Mutating a nanobody against an FHA domain-containing protein

The target is an FHA domain-containing protein from Planctomycetia: MLAKLIPLNDGPAITITRDVTVVGRKKGLCDLFIDHPSVSKLHCIVARTDGLLFIRDLGSTNGTKVNGQRVLRGAILPGDELAFAKVKYKVFLGPDDPSPRPEEIDHDERTECNLPATPPPDSGEFYFIEDDDD

The starting nanobody, numbered sequentially along its chain, is: QVQLVESGGRLVQTGGSLRLSCAASGDTLLILIDGWFRQAPGKEREFVAAINDFIQKTYYADSVAGRFTISRDNAKNTVALQMNSLKPEDTAIYYCAASLGLDYRGEYDYWGQGTQVTVSS

Here is the predicted structure of the unmutated complex.
């Protein structure tokens, strides 16, 4: 399985190569470092298992969202939008490819969330800035 | 640093039930798998049960399948092992364990001190 996070803004695509990827703003604790003040020091885990991507929010201040909806954990489908706070990616999942390419596959499959999602209201436009107390 | 503390081990009669609990403290956010192992006197430690709550899967040794149930309470950060239809062969020190990896058959990174379960005839 080839797994990529393709930024909706500027930036390079990120290939998820590890079985477990810790995402956050604190170098030394994270495998994927996101230098954005809205991202928590330890924000989310992304796991490659059973041919899928799974996520688990680590109690982040501004949340992890799938297709605009705040989730605690769940499976990720091809073409889903994954956000760590304000930082947004389009998810590419495809067969292994020796020459990774930009996302060209669009799927209608939905992310199955294994927890009851209680999405916050869209008034979640406010984001808290995480302090770095290292 | 993660600390695991088991409780609930005691003497029970054959056919009885017992519930073990494991409380986790410290830097527990990155734990992906919780497990239970046991060791009878003079025997090697053996796998009993595991839960990967991240993907909501549970795993059991053949010797306990259908009799034991592992569960996790994320709010209390505890893992439980419900043991029913107990047999003398279930007599052992029971250990909880935690793994930072995704394979329940892999190595476990943290271990509790153990709790004694004794099943009498």
């Amino acid at each position: 399985m080839l797994a990529k996070l393709i930024p909706l803004n500027d930036g390079p695509a990120i290939t998820i190569t590890r079985d477990v990827t810790v995402v956050g703003r604190k170098k030394g604790l994270c495998d994927l470092f996101i230098d954005h003040p809205s991202v928590s020091k330890l924000h989310c885990i992304v796991a490659r298992t059973d041919g899928l991507l799974f996520i688990r929010d680590l109690g982040s201040t501004n949340g992890t969202k799938v297709n605009g909806q705040r989730v605690l954990r769940g499976a990720i489908l091809p073409g889903d939008e994954l956000a760590f706070a304000k930082v947004k990616y389009k998810v590419f999942l495809g067969p292994d490819d020796p020459s990774p390419r930009p996302e060209e596959i669009d799927h209608d499959e939905r992310t199955e969330c294994n927890l009851p999602a209680t999405p916050p209201p869209d008034s979640g436009e406010f984001y808290f800035i995480e302090d770095d107390d290292d | 640093q993660v600390q695991l503390v088991e409780s609930g081990g005691r003497l029970v009669q054959t056919g009885g039930s017992l519930r073990l609990s494991c409380a986790a403290s410290g830097d527990t956010l990155l734990i992906l798998i919780d497990g239970w192992f046991r060791q009878a006197p003079g025997k090697e430690r053996e796998f009993v049960a595991a839960i990967n709550d991240f993907i909501q899967k549970t795993y059991y040794a053949d010797s306990v399948a259908g009799r034991f149930t592992i569960s996790r309470d994320n709010a209390k950060n505890t893992v439980a092992l419900q043991m029913n239809s107990l047999k003398p062969e279930d007599t052992a020190i029971y250990y909880c364990a935690a793994s930072l990896g995704l394979d329940y058959r892999g190595e476990y990174d943290y271990w509790g001190q153990g709790t004694q379960v004794t099943v009498s005839s």

Every structure and binding outcome here comes from computation, not measurement.

In which direction, if any, does Gln56Tyr move binding? Prediction: no real change. The binder's Gln56, in CDR2, has no steady partner, whereas tyrosine hydrogen-bonds to the target's Arg73 and lies against it. The pose also shifts, and the new contacts bring no net gain, so the starting design remains the reference.

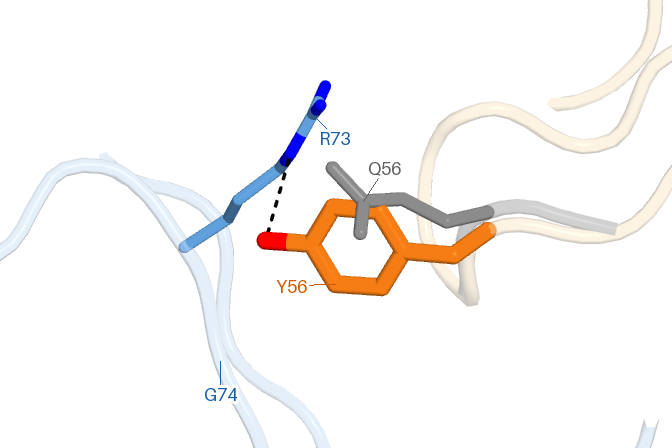
Gln56Tyr near target Arg73 and Gly74, with the old binder laid onto the new pose (old side chain gray, new one orange, target residues blue). In every panel, a dashed line is a polar contact in that particular model; only those that persist from model to model count as bonds in the text.

What is the verdict on Leu30Pro? Prediction: highly detrimental. Leu30, in CDR1, rests on the target's Val22 and Ile45, two hydrophobic strand residues. With proline, no reliable pose emerges. Its ring probably both falls short of this patch and constrains the loop.

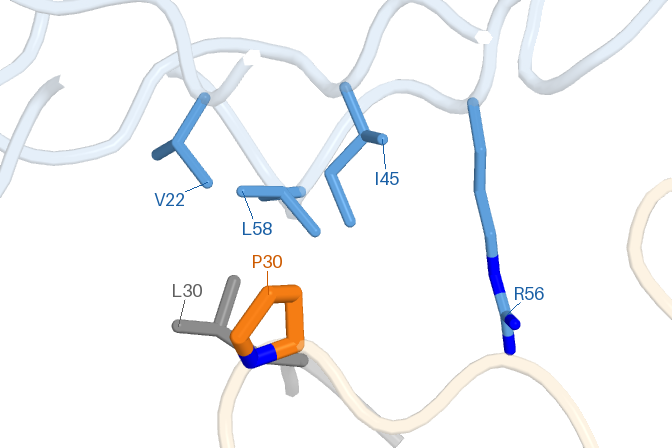
Leu30Pro with target Val22, Ile45, Arg56 and Leu58.

Does Asp53Asn help or hurt? Prediction: it hurts badly. Asp53, in CDR2, forms a salt bridge with the target's Arg73, and the mutant cannot be placed with confidence. Asparagine is nearly the same shape but neutral, which suggests that the charge is what counts.

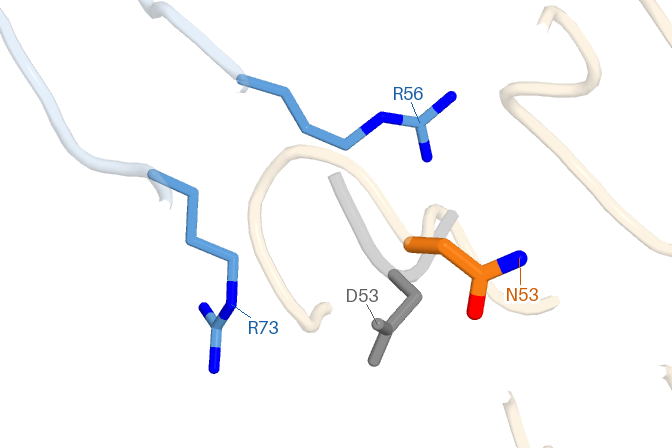
Asp53Asn with target Arg56 and Arg73.

Is the binder weaker or stronger with Leu32Asp? Prediction: much weaker. Leu32, in CDR1, covers the target's Val20, while aspartate leaves the pose uncertain. Pressing a carboxylate against a hydrocarbon surface likely costs it water and offers no partner in return.

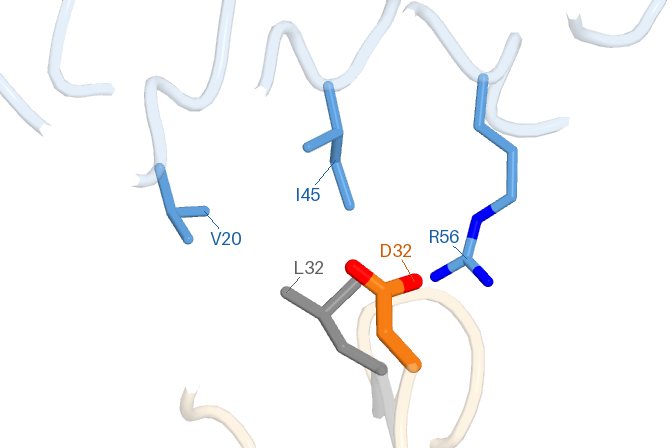
Leu32Asp laid onto the earlier design's pose, with target Val20, Ile45 and Arg56.

Which way does binding go with Leu102Phe? Prediction: downward. Leu102, in CDR3, sits against the target's Asp19, Val20 and Ala47. Phenylalanine is also hydrophobic, yet gives no dependable pose, perhaps because its rigid ring is too bulky here.

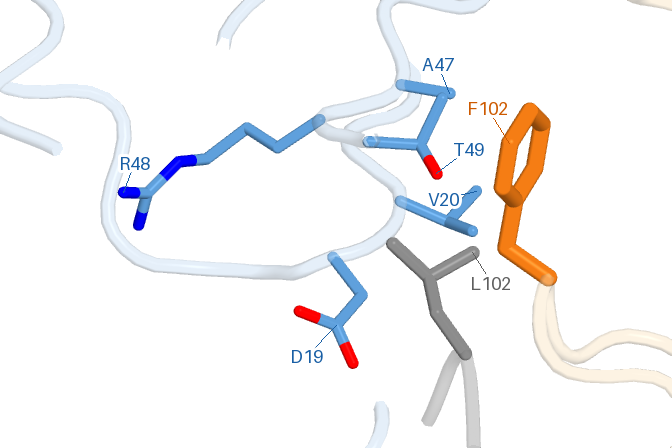
Leu102Phe with target Asp19, Val20, Ala47, Arg48 and Thr49.

How should we judge Phe54Met? Prediction: highly beneficial. The binder's Phe54, in CDR2, contacts the target's Ala47, Phe54, Ile55 and Arg56. Methionine keeps three of these and trades Ile55 for Ile45. A flexible, unbranched chain plausibly settles against these strands better than a flat ring does. This mutant becomes the reference.

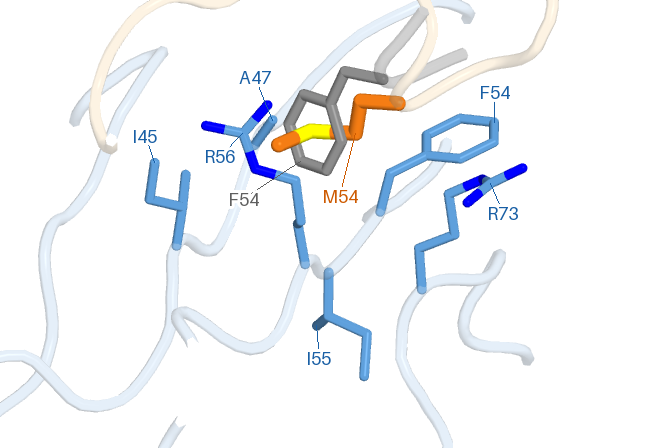
Binder Phe54Met with target Ile45, Ala47, Phe54, Ile55, Arg56 and Arg73.

Does adding Leu32Ile help or hurt? Prediction: it helps. In the new reference, Leu32 touches the target's Val20 and Ile45, whereas isoleucine touches only Val20. The contacts therefore do not explain the gain, though branching closer to the backbone might steady the loop. The reference is now Phe54Met/Leu32Ile.

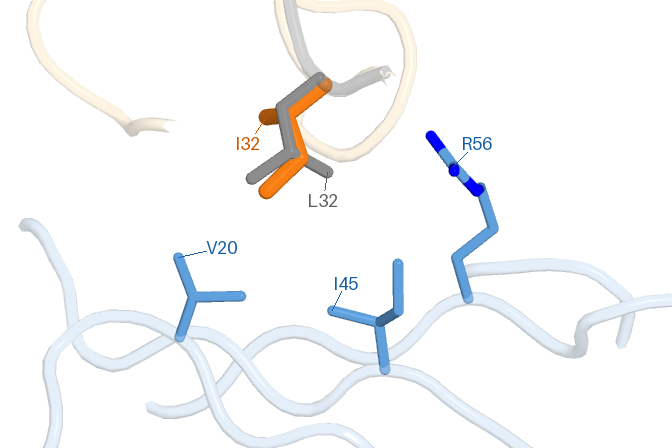
Leu32Ile with target Val20, Ile45 and Arg56.

Weaker or stronger with Asp53Trp? Prediction: far weaker. The salt bridge to the target's Arg73 disappears, and tryptophan only grazes Arg56 and Arg73. Aromatic rings can stack on arginine, but here that seems a poor substitute for an opposite charge.

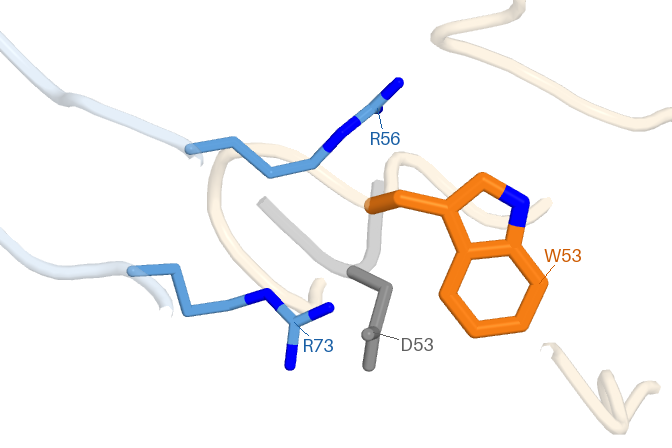
Asp53Trp with target Arg56 and Arg73.

Does Leu29Val send binding up or down? Prediction: essentially neither. The binder's Leu29, in CDR1, hydrogen-bonds through its backbone to the target's Arg56. Valine keeps that bond and adds contact with the target's Leu58. A backbone bond can survive a smaller side chain, which may explain the tolerance. With no clear gain, the reference keeps leucine.

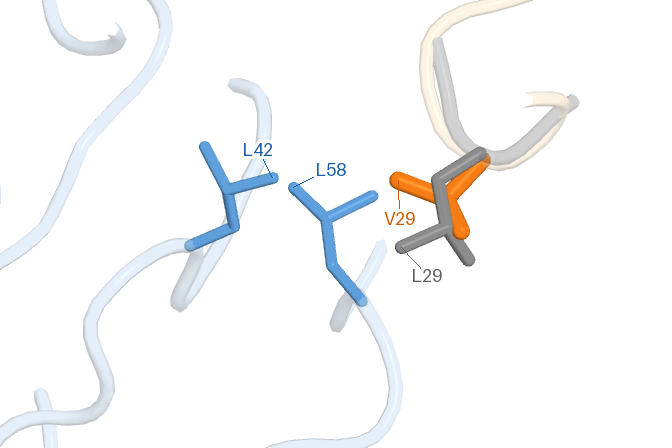
Leu29Val with target Leu42 and Leu58.

What is the verdict on Asp53Ser? Prediction: severely detrimental. Serine cannot form the salt bridge with the target's Arg73, and no trustworthy pose is found. Amide, aromatic and hydroxyl replacements all fare poorly, pointing to the lost negative charge as the common cause.

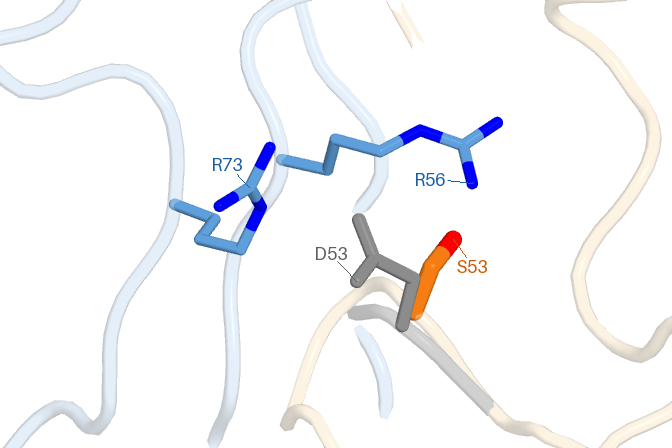
Asp53Ser laid onto the earlier design's pose, with target Arg56 and Arg73.

Does Ile31Val help or hurt? Prediction: it hurts. The binder's Ile31, in CDR1, makes a backbone hydrogen bond to the target's Arg56, and valine does too, so the contacts leave the loss unexplained. The missing carbon may matter to packing within the nanobody.

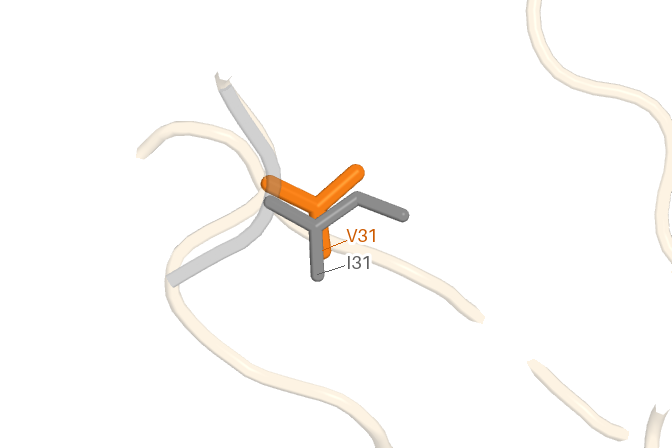
Ile31Val, with no target residue close enough to be drawn.

Is the Leu29Phe mutant weaker or stronger? Prediction: much weaker. Phenylalanine keeps the backbone bond to the target's Arg56 and gains contacts with its Leu42 and Leu58. However, the binder's neighboring Leu30 loses its hold on target Val22 and Ile45. The large ring appears to win its contacts at the expense of more valuable ones, a cost valine avoids.

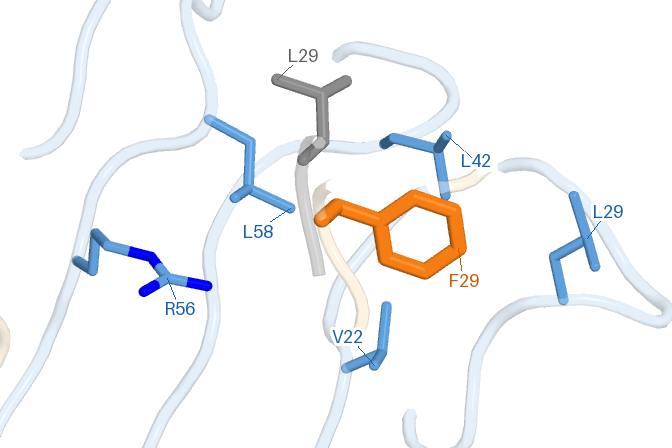
Binder Leu29Phe with target Val22, Leu29, Leu42, Arg56 and Leu58.

In which direction does Leu30Ile move binding? Prediction: sharply downward. Leucine packs against the target's Val22 and Ile45, but isoleucine merely brushes Ile45 and Arg56. The two are isomers, so shape is the likely issue: leucine branches farther out and may reach a surface that isoleucine and proline both miss.

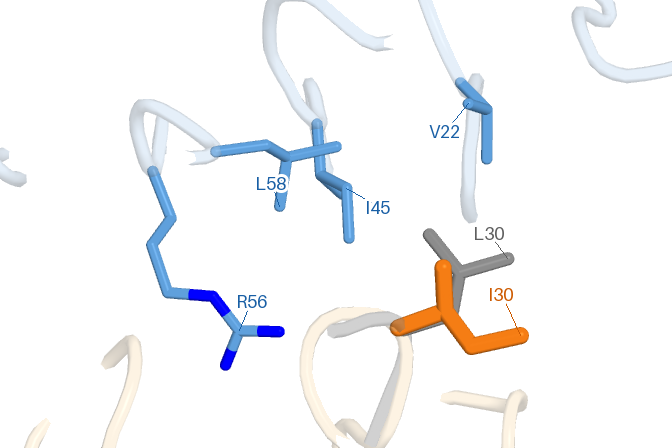
Leu30Ile with target Val22, Ile45, Arg56 and Leu58.

And the verdict on Ile31Thr? Prediction: strongly detrimental. The backbone bond to the target's Arg56 persists, so again the contacts give no explanation. Valine is smaller than isoleucine, and threonine is both smaller and polar. Their order fits a need for hydrophobic bulk to support the loop.

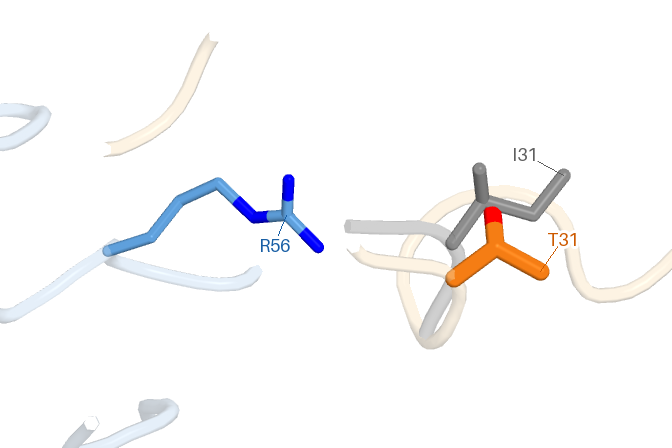
Ile31Thr with target Arg56.

Does Ile32Pro help or hurt? Prediction: it hurts greatly. Isoleucine lies on the target's Val20, while the proline mutant has no convincing pose. Proline lacks an amide hydrogen and restricts the backbone, so it may distort CDR1 as well as shorten its reach.

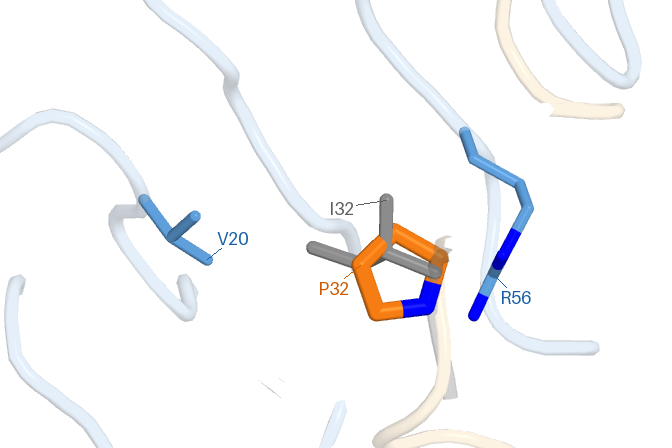
Ile32Pro laid onto the earlier design's pose, with target Val20 and Arg56.

Weaker or stronger with Leu102Ala? Prediction: about the same. Alanine gives up leucine's packing on the target's Asp19, Val20 and Ala47, but makes a backbone hydrogen bond to Thr49. Elsewhere, the binder's Leu29 and Leu30 gain contact with target Leu58, and its Gln56 with target Arg73. These gains may offset the loss, and the position seems to accept shrinking more readily than enlargement. The reference is unchanged.

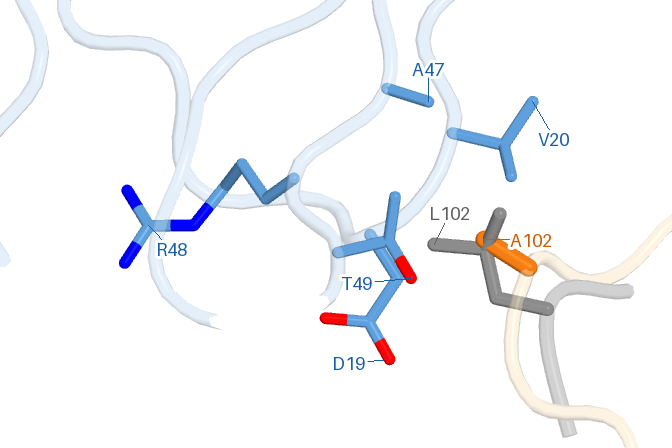
Leu102Ala with target Asp19, Val20, Ala47, Arg48 and Thr49.

The best design overall is Phe54Met/Leu32Ile, with a confidently modelled interface and far better predicted binding than the start: QVQLVESGGRLVQTGGSLRLSCAASGDTLLIIIDGWFRQAPGKEREFVAAINDMIQKTYYADSVAGRFTISRDNAKNTVALQMNSLKPEDTAIYYCAASLGLDYRGEYDYWGQGTQVTVSS

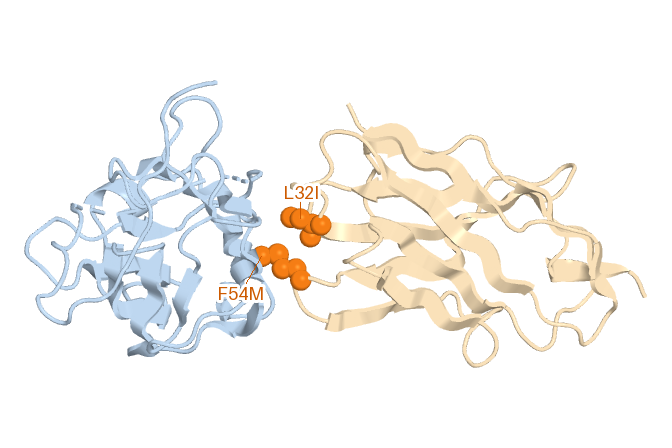
The final complex, with the target pale blue, the binder pale orange and the side chains that differ from the start as orange spheres.

What, then, does this target want from a binder? The predictions favor well-fitted hydrophobic side chains on its strands. Methionine is preferred to phenylalanine at binder position 54, where it finally contacts target Ile45, Val46, Ala47, Phe54, Ile55 and Arg56. Leucine is favored at 30, over target Val22 and Ile45, and isoleucine at 32, over target Val20. Binder positions 29 and 31 offer backbone hydrogen bonds to target Arg56, with leucine or valine acceptable at 29 and isoleucine preferred at 31.

The predictions also favor keeping the binder's Asp53 opposite target Arg73. The binder's Lys57 pairs with target Asp50, and its Ile55 rests on target Thr49 and Phe54, but neither is mutated here, so their importance is untested. There is some freedom at binder position 56, which accepts tyrosine, and at 102, which accepts alanine.

The changes the predictions disfavor in the binder are loss of the charge at 53, proline at 30 or 32, aspartate at 32, phenylalanine at 29 or 102, and even the modest swaps to isoleucine at 30 and to valine or threonine at 31.